The starting design was a 122-residue nanobody that lay across helices, a strand and a loop of its target, a GSKIP domain-containing protein from Gloeophyllaceae. Every structure and every effect on binding described here was computed by a predictive model, and none was measured. Residues are numbered sequentially along each chain, without an antibody numbering scheme.

Target sequence: MSQPASFYRDELRRILNEQFFGVSSFIITGASAEDATASVKLLEGRDVTIILTARGYQVRPYCTSGSMYETIESLLRSISPMYASKYQEVLLSKLGQLSQH

Starting nanobody: QVQLVESGGGSAQPGGSLRLSCAVSGSLSNVIAYGWFRQAPGKQRELVARISSSGSLTNYADSVKGRFTISRDNGWNTVYLQSNSLKPEDSAVYYCNVLEDNPELDGNYPYWGQGTQVTVSS

The two are predicted to dock like this:
């Protein structure tokens, strides 16, 4: 089922801004009724292309598509050891805050 | 427009401390986070510390946890890195970073300072 051209763009933009702890920056490079694409600079210093569709997230660092991921977090953990380390730290911090009050 | 000016670098002995400062000037509309990165010769620039614009979330490189503290002074638009228990492996150029959510670029944009050298004797 198609969406407004802005739907995937806005969702991809929103979710990537939430990853500021574990990525350097991003820019949306394409959007349509069926997908959105961003160039994402990893903490490791390399750029990857992330694609969002109705089926989930994909990444293309070296000319071939990777696996389909249901969440941006699972994608980034699989391709970025520095992101994975930061993700675990942020999760533990949030759980600690909940246990205190 | 937007300028980031680092200060407070210099030489230290192992176990010593330095306090890095970053003065942020210019108009920023939607800051996501402030950060410190560092780069040693021949190595990639790495994240050292980041603090969300609200101050509610901080995170650190594993190599500096418990030794470094990032903080902000909202009234003067300054970001600090208190660097304690310094080690020779902390020697690097340290860069201040501000991440802005920029709708006109359809993304977020990192602003960088010129850097300040930290040298810890071996």

All three CDRs met at F20, a loop residue of the target, which was surrounded by the binder's I32, A33, R50, S52, L57 and L99. On one side, CDR3 reached the helix bearing the target's R9, R13 and N17, and formed backbone hydrogen bonds with the target's strand at F26 and I28. On the other, N59 of CDR2 bonded to the backbone of the target's F21, while framework residues Y60 and K65 met the target's helical K86 and E89. This design was the first baseline, the best design so far, on which each variant was built and against which it was judged.

The variant S52D/N108Q gave a loss in predicted affinity and was set aside. It had no reliable docked structure, so only the old contacts offered clues. S52 in CDR2 had rested against the target's F20, where a charged aspartate could be costly to bury. N108 in CDR3 had hydrogen-bonded to the target's N17 and the backbone of F26, an arrangement that the longer glutamine might overshoot. Either edit could have been responsible.

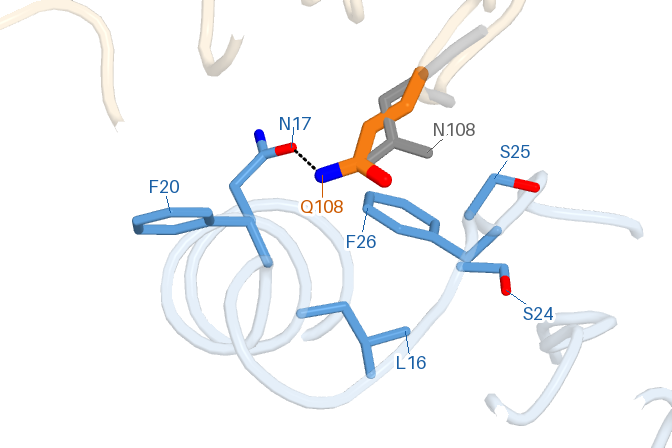
The N108Q edit near the target's N17, F20 and S24 to F26, with the old side chain in gray, the new one in orange and target residues in blue. The close-ups each come from a single predicted structure, whose polar contacts are dashed; some don't hold up in repeat predictions, and the text doesn't count them.

Carrying I51V/P110N, the nanobody was probably a much stronger binder, and this became the baseline. Position 51 in CDR2 made no consistent target contact as isoleucine or valine. In CDR3, P110 had leaned on the target's S25, whereas N110 hydrogen-bonded to the backbone of S24. Asparagine can donate hydrogen bonds and proline cannot, which may matter beside an exposed strand. The binder's D106 also stopped packing against the target's I28. The new bond was an attractive explanation, although this pair alone could not assign the credit.

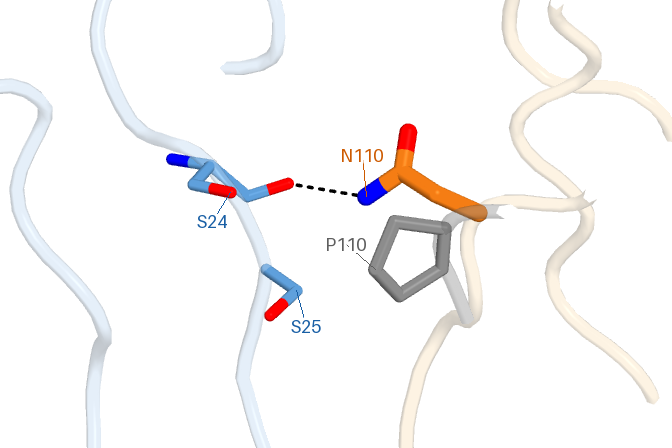
The P110N edit beside the target's S24 and S25.

D101E/G107R appeared to impair binding severely in the model, and was dropped. No dependable pose emerged for these two CDR3 edits. D101 had formed a salt bridge with the target's R13 and a hydrogen bond with N17, and glutamate would keep the charge but shift its reach. G107 had only grazed the target's R13, F26 and I27, so arginine might have brought both crowding and a positive charge next to R13.

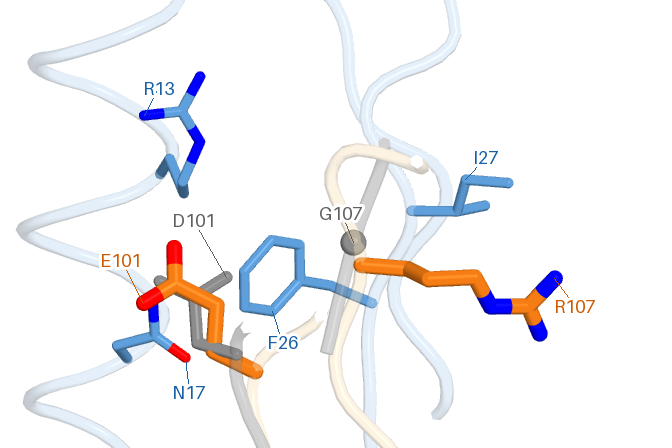
The D101E and G107R edits with the target's R13, N17, F26 and I27.

The single edit S52A brought a gain in predicted affinity and joined the baseline. Alanine packed against the target's F20 just as serine had, and the binder's N108 picked up a contact with the target's S25. Removing a hydroxyl that made no hydrogen bond to the target plausibly left a better nonpolar surface for the aromatic ring, with almost no change in size.

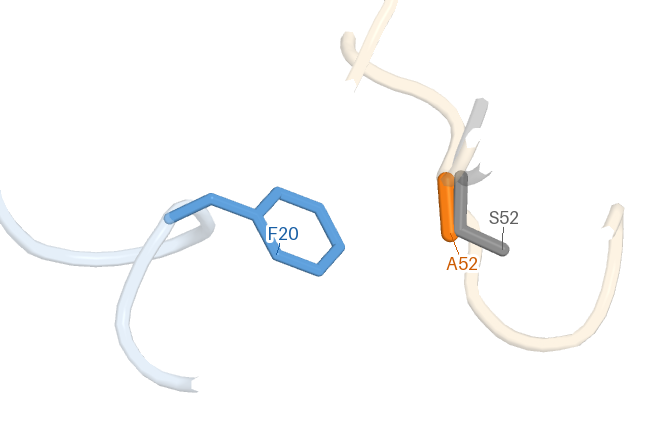
The S52A edit next to the target's F20.

With P103G, the nanobody was expected to bind far more weakly, so proline stayed. Both residues merely brushed the target's R13, and the contacts did not explain the loss. One possibility is that proline held CDR3 in a useful shape, whereas glycine freed the backbone and raised the cost of ordering the loop.

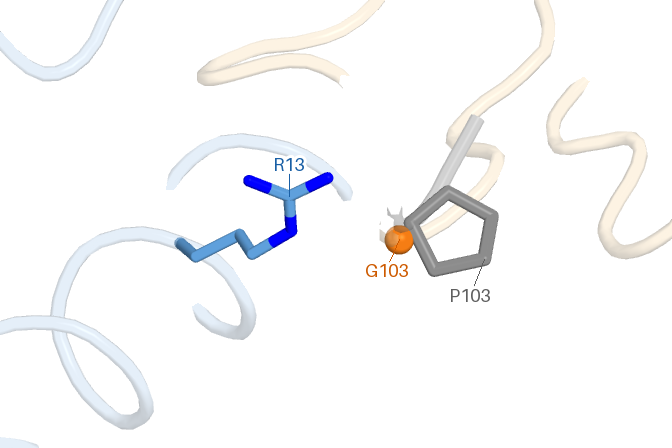
The P103G edit near the target's R13.

N59D/L99H appeared to weaken the modelled binding greatly and was rejected. N59 had packed on the target's F21 and hydrogen-bonded to its backbone. Aspartate exchanged those contacts for packing and a salt bridge with the target's K86, but also sat near the like charge of E89. H99 still touched the target's F20, though with a more polar side chain than leucine. In CDR3, N102, N108 and N110 lost their hydrogen bonds to the target's R13, N17 and S24, respectively. Whichever edit did the damage, the new salt bridge did not make up for it.

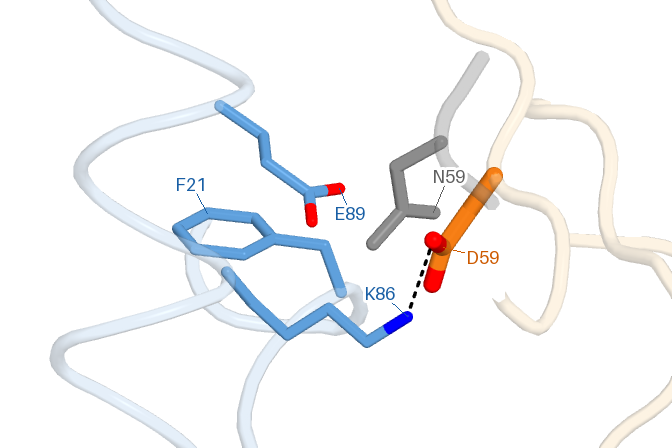
The N59D edit among the target's F21, K86 and E89.

The variant N59P showed a loss in predicted affinity and was not kept. Proline preserved the packing on the target's F21 but gave up the hydrogen bond to its backbone. The binder's D106 gained a salt bridge with the target's R13 and packing on I28, without rescuing the result. Both replacements for N59 had lost the same bond, suggesting that a donor was useful here.

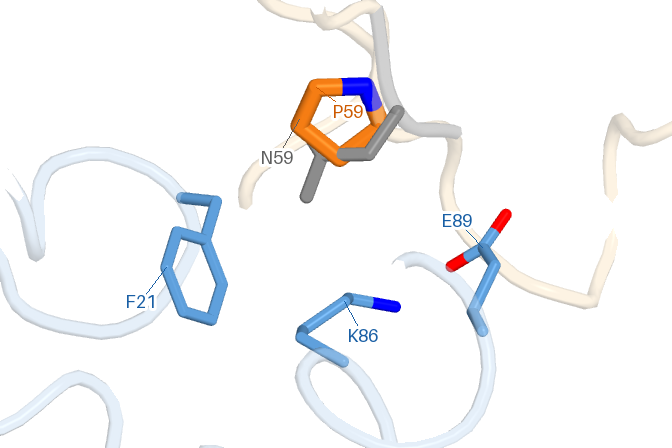
The N59P edit with the target's F21, K86 and E89.

Carrying the reversion N110P, the nanobody was probably a much weaker binder, and asparagine was retained. The hydrogen bond to the backbone of the target's S24 gave way to the old packing on S25. Elsewhere, the binder's L99 lost contact with the target's F20 and its L105 lost a backbone hydrogen bond to R13. The binder's R50 gained a bond to the backbone of the target's V23, while its K65 approached the like-charged K86. Because V51 remained in place, this variant isolated position 110 and supported N110 as a major source of the earlier gain.

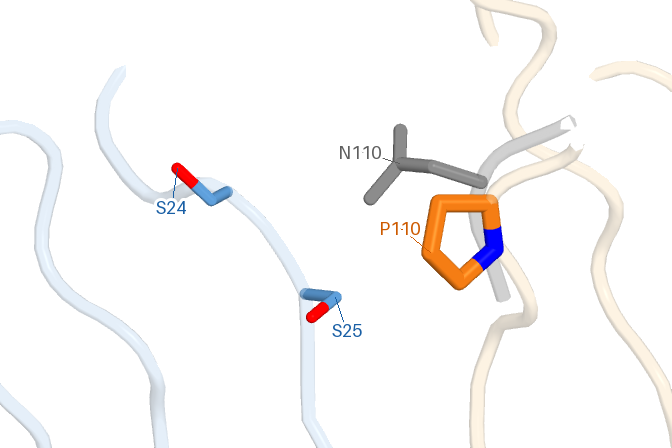
The N110P edit beside the target's S24 and S25.

L99G/N110P also appeared to impair predicted binding heavily, and was discarded. This time the complex could not be placed with confidence. Glycine removed the leucine side chain that had covered part of the target's F20, and proline removed the donor for S24. Since N110P was already very costly alone, the share due to L99G remained uncertain.

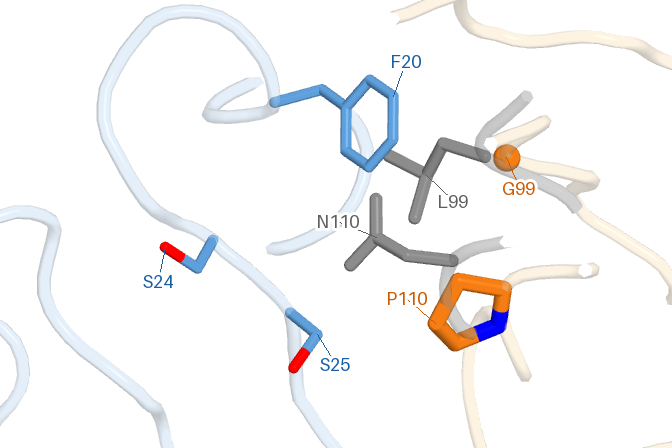
The L99G and N110P edits with the target's F20, S24 and S25.

For D106M, predicted affinity fell steeply, and the baseline stood. In that baseline, the only steady target contact of D106 was a backbone hydrogen bond with I28. Methionine kept it and added packing on the target's R9, R13 and I28, but the binder's D101 lost packing on N17 and its L105 lost the bond to R13. More contact at one position thus did not mean a better interface. The negative charge may have been valuable near the two arginines even without a persistent salt bridge.

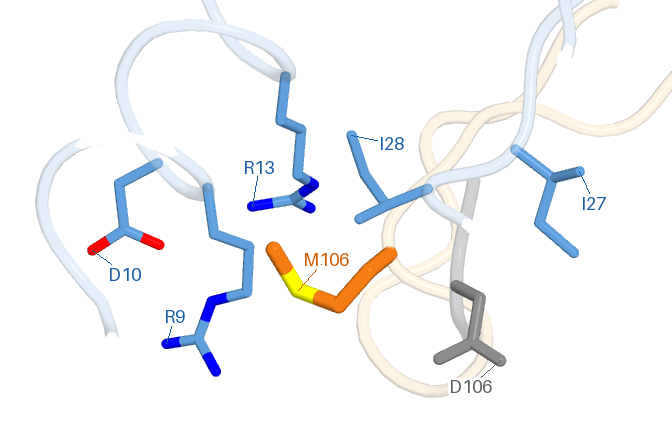
The D106M edit with the target's R9, D10, R13, I27 and I28.

With I32L/R50F, the nanobody was likely to be a far weaker binder, and neither edit was adopted. The model found no convincing pose. I32 in CDR1 had packed on the target's N17 and F20, and R50 in CDR2 had hydrogen-bonded to the backbone of F20. Leucine's different branching or phenylalanine's rigid bulk might have spoiled the fit around that ring, but the two could not be separated.

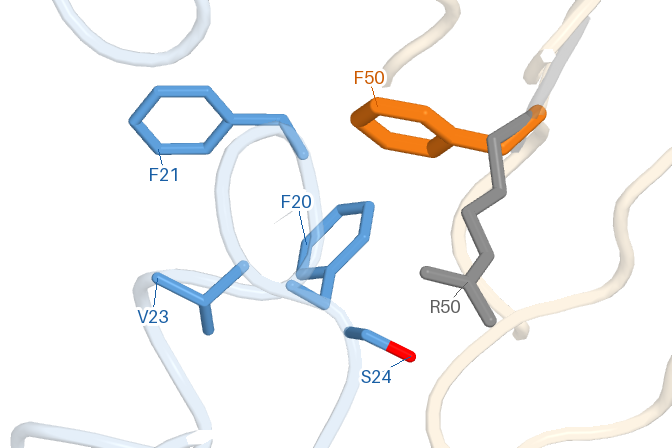
The R50F edit, with the variant laid onto the earlier design's pose, near the target's F20, F21, V23 and S24.

R50N appeared to improve binding in the model and was carried into the baseline. Asparagine gave up arginine's hydrogen bond to the backbone of the target's F20 and packed on that residue instead. Nearby, the binder's N59 gained a hydrogen bond to the target's K86. A compact, neutral side chain may have let CDR2 settle more comfortably, which would also fit the poor showing of the variant with a bulky phenylalanine here.

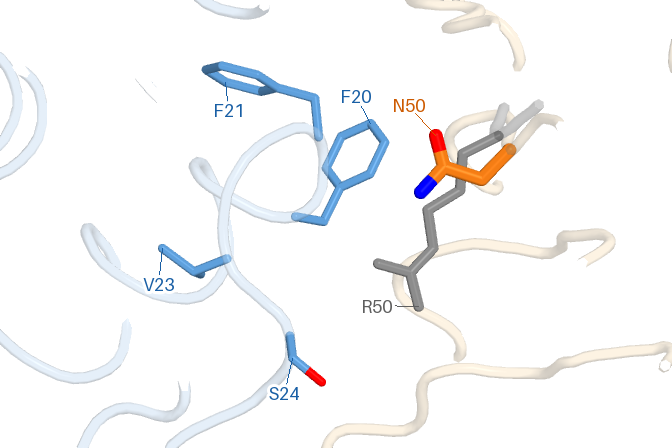
The R50N edit near the target's F20, F21, V23 and S24.

The variant D106I suffered a large loss in predicted affinity and was left behind. In the updated baseline, D106 formed a salt bridge with the target's R9. Isoleucine kept the backbone bond with the target's I28 and packed against it, but the salt bridge vanished, as did the backbone bonds from the binder's N102 and L105 to the target's R13. Two different hydrophobic residues had now fared badly here, pointing to a preference for aspartate beside this basic patch.

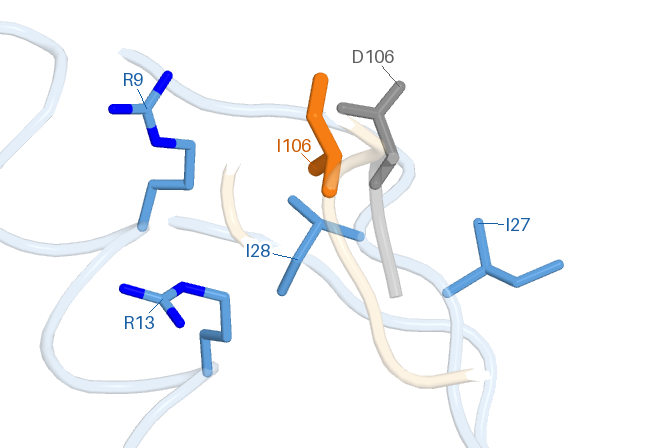
The D106I edit with the target's R9, R13, I27 and I28.

Carrying D101N, the nanobody was predicted to bind much less tightly, so aspartate remained. Asparagine kept the hydrogen bond to the target's N17 but lost the salt bridge with R13 and the packing on both. The binder's N102 and L105 also let go of R13, and its N59 lost the bond to the target's K86. The binder's D106 took up a salt bridge with R13 and packing on I28, evidently an insufficient substitute. As the two side chains are nearly the same shape, the charge was probably what mattered.

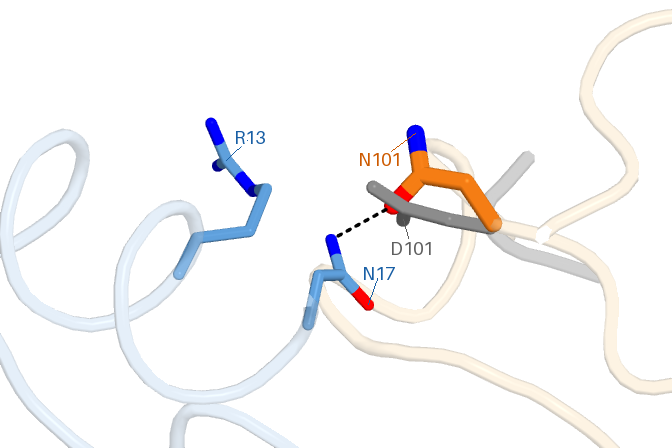
The D101N edit facing the target's R13 and N17.

N108L appeared to damage the modelled binding badly and was rejected. It yielded no trustworthy structure of the complex. N108 had linked the target's helix and strand, hydrogen-bonding to N17 and the backbone of F26 while packing on S25 and F26. Leucine is similar in size but has no polar side-chain atoms, so the loss suggested that filling this space was not enough.

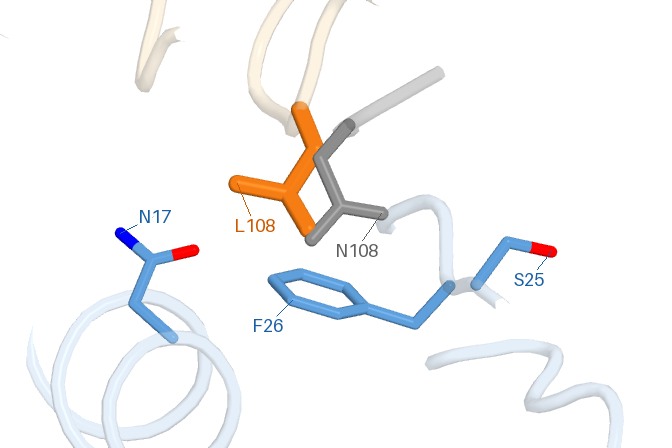
The N108L edit with the target's N17, S25 and F26.

The CDR3 pair L105E/Y109F produced a sharp drop in predicted affinity and was not taken forward. L105 had made a backbone hydrogen bond to the target's R13, whereas E105 only skimmed I27. Y109 had packed on the target's I27, and F109 made no lasting contact. The binder's N59, N102 and N108 also lost contacts with the target's K86, R13 and S25, respectively, though D106 gained packing on I28. These scattered changes suggested a shifted loop, without showing which edit had moved it.

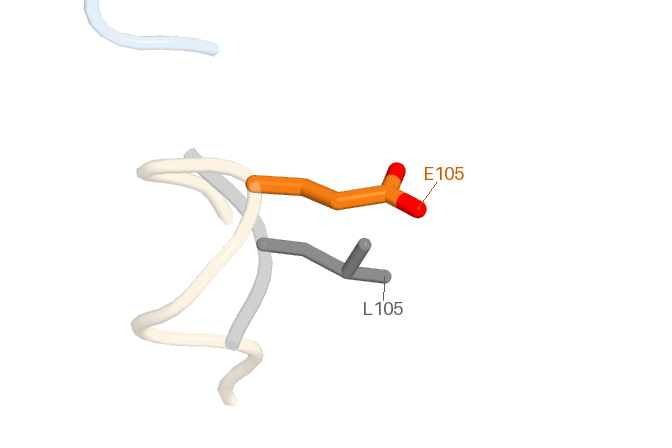
The L105E edit, with no target residue close enough to be drawn.

With L99Y/N108D, the nanobody was probably a far weaker binder, and the baseline was unchanged. Its docking was too uncertain to interpret. Tyrosine could have crowded the target's F20, where leucine had fitted. Aspartate retained the shape of N108 but lacked its side-chain donor, which the target's N17 and F26 backbone may have needed. Either explanation, or both, could apply.

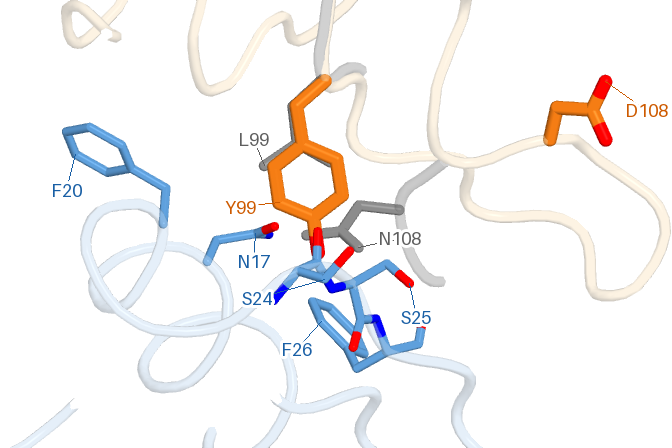
The L99Y and N108D edits, with the variant laid onto the earlier design's pose, near the target's N17, F20 and S24 to F26.

A52W appeared to impair predicted binding greatly, so alanine was kept. Tryptophan reached beyond the target's F20 to touch N17 and E18 as well, but the binder's L57 lost its packing on the target's F21. The large ring may have pushed CDR2 out of place. Together with the gain from S52A, this suggested a position suited to a residue both small and nonpolar.

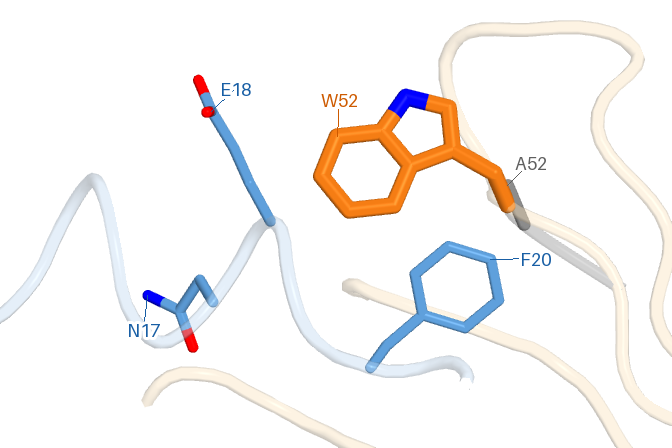
The A52W edit against the target's N17, E18 and F20.

The best design overall combined R50N/I51V/S52A/P110N. Its interface was modelled with confidence, and it was predicted to bind far better than the starting nanobody.

Final nanobody: QVQLVESGGGSAQPGGSLRLSCAVSGSLSNVIAYGWFRQAPGKQRELVANVASSGSLTNYADSVKGRFTISRDNGWNTVYLQSNSLKPEDSAVYYCNVLEDNPELDGNYNYWGQGTQVTVSS

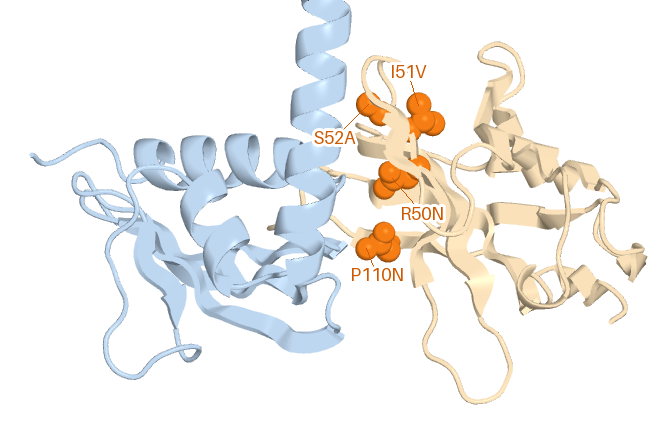
The whole final complex, with the target in pale blue, the binder in pale orange and the side chains that differ from the start as orange spheres.

For this target, the predictions favored a close, uncrowded fit around F20, with a small nonpolar alanine at binder position 52 and a compact asparagine at 50. The binder's I32, A33, L57 and L99 completed that surface, although none was changed on its own. At the target's R9 and R13, the predictions favored aspartates at binder positions 106 and 101, with proline kept at 103, perhaps to shape the loop. Along the target's exposed backbone, they favored asparagines at binder positions 59, 108 and 110, bonded to F21, F26 and S24, respectively. The changes to avoid were bulk at 52, removal of either CDR3 aspartate's charge, glycine at 103, and replacement of those three asparagines with residues unable to donate a hydrogen bond, even when the replacement offered new contacts.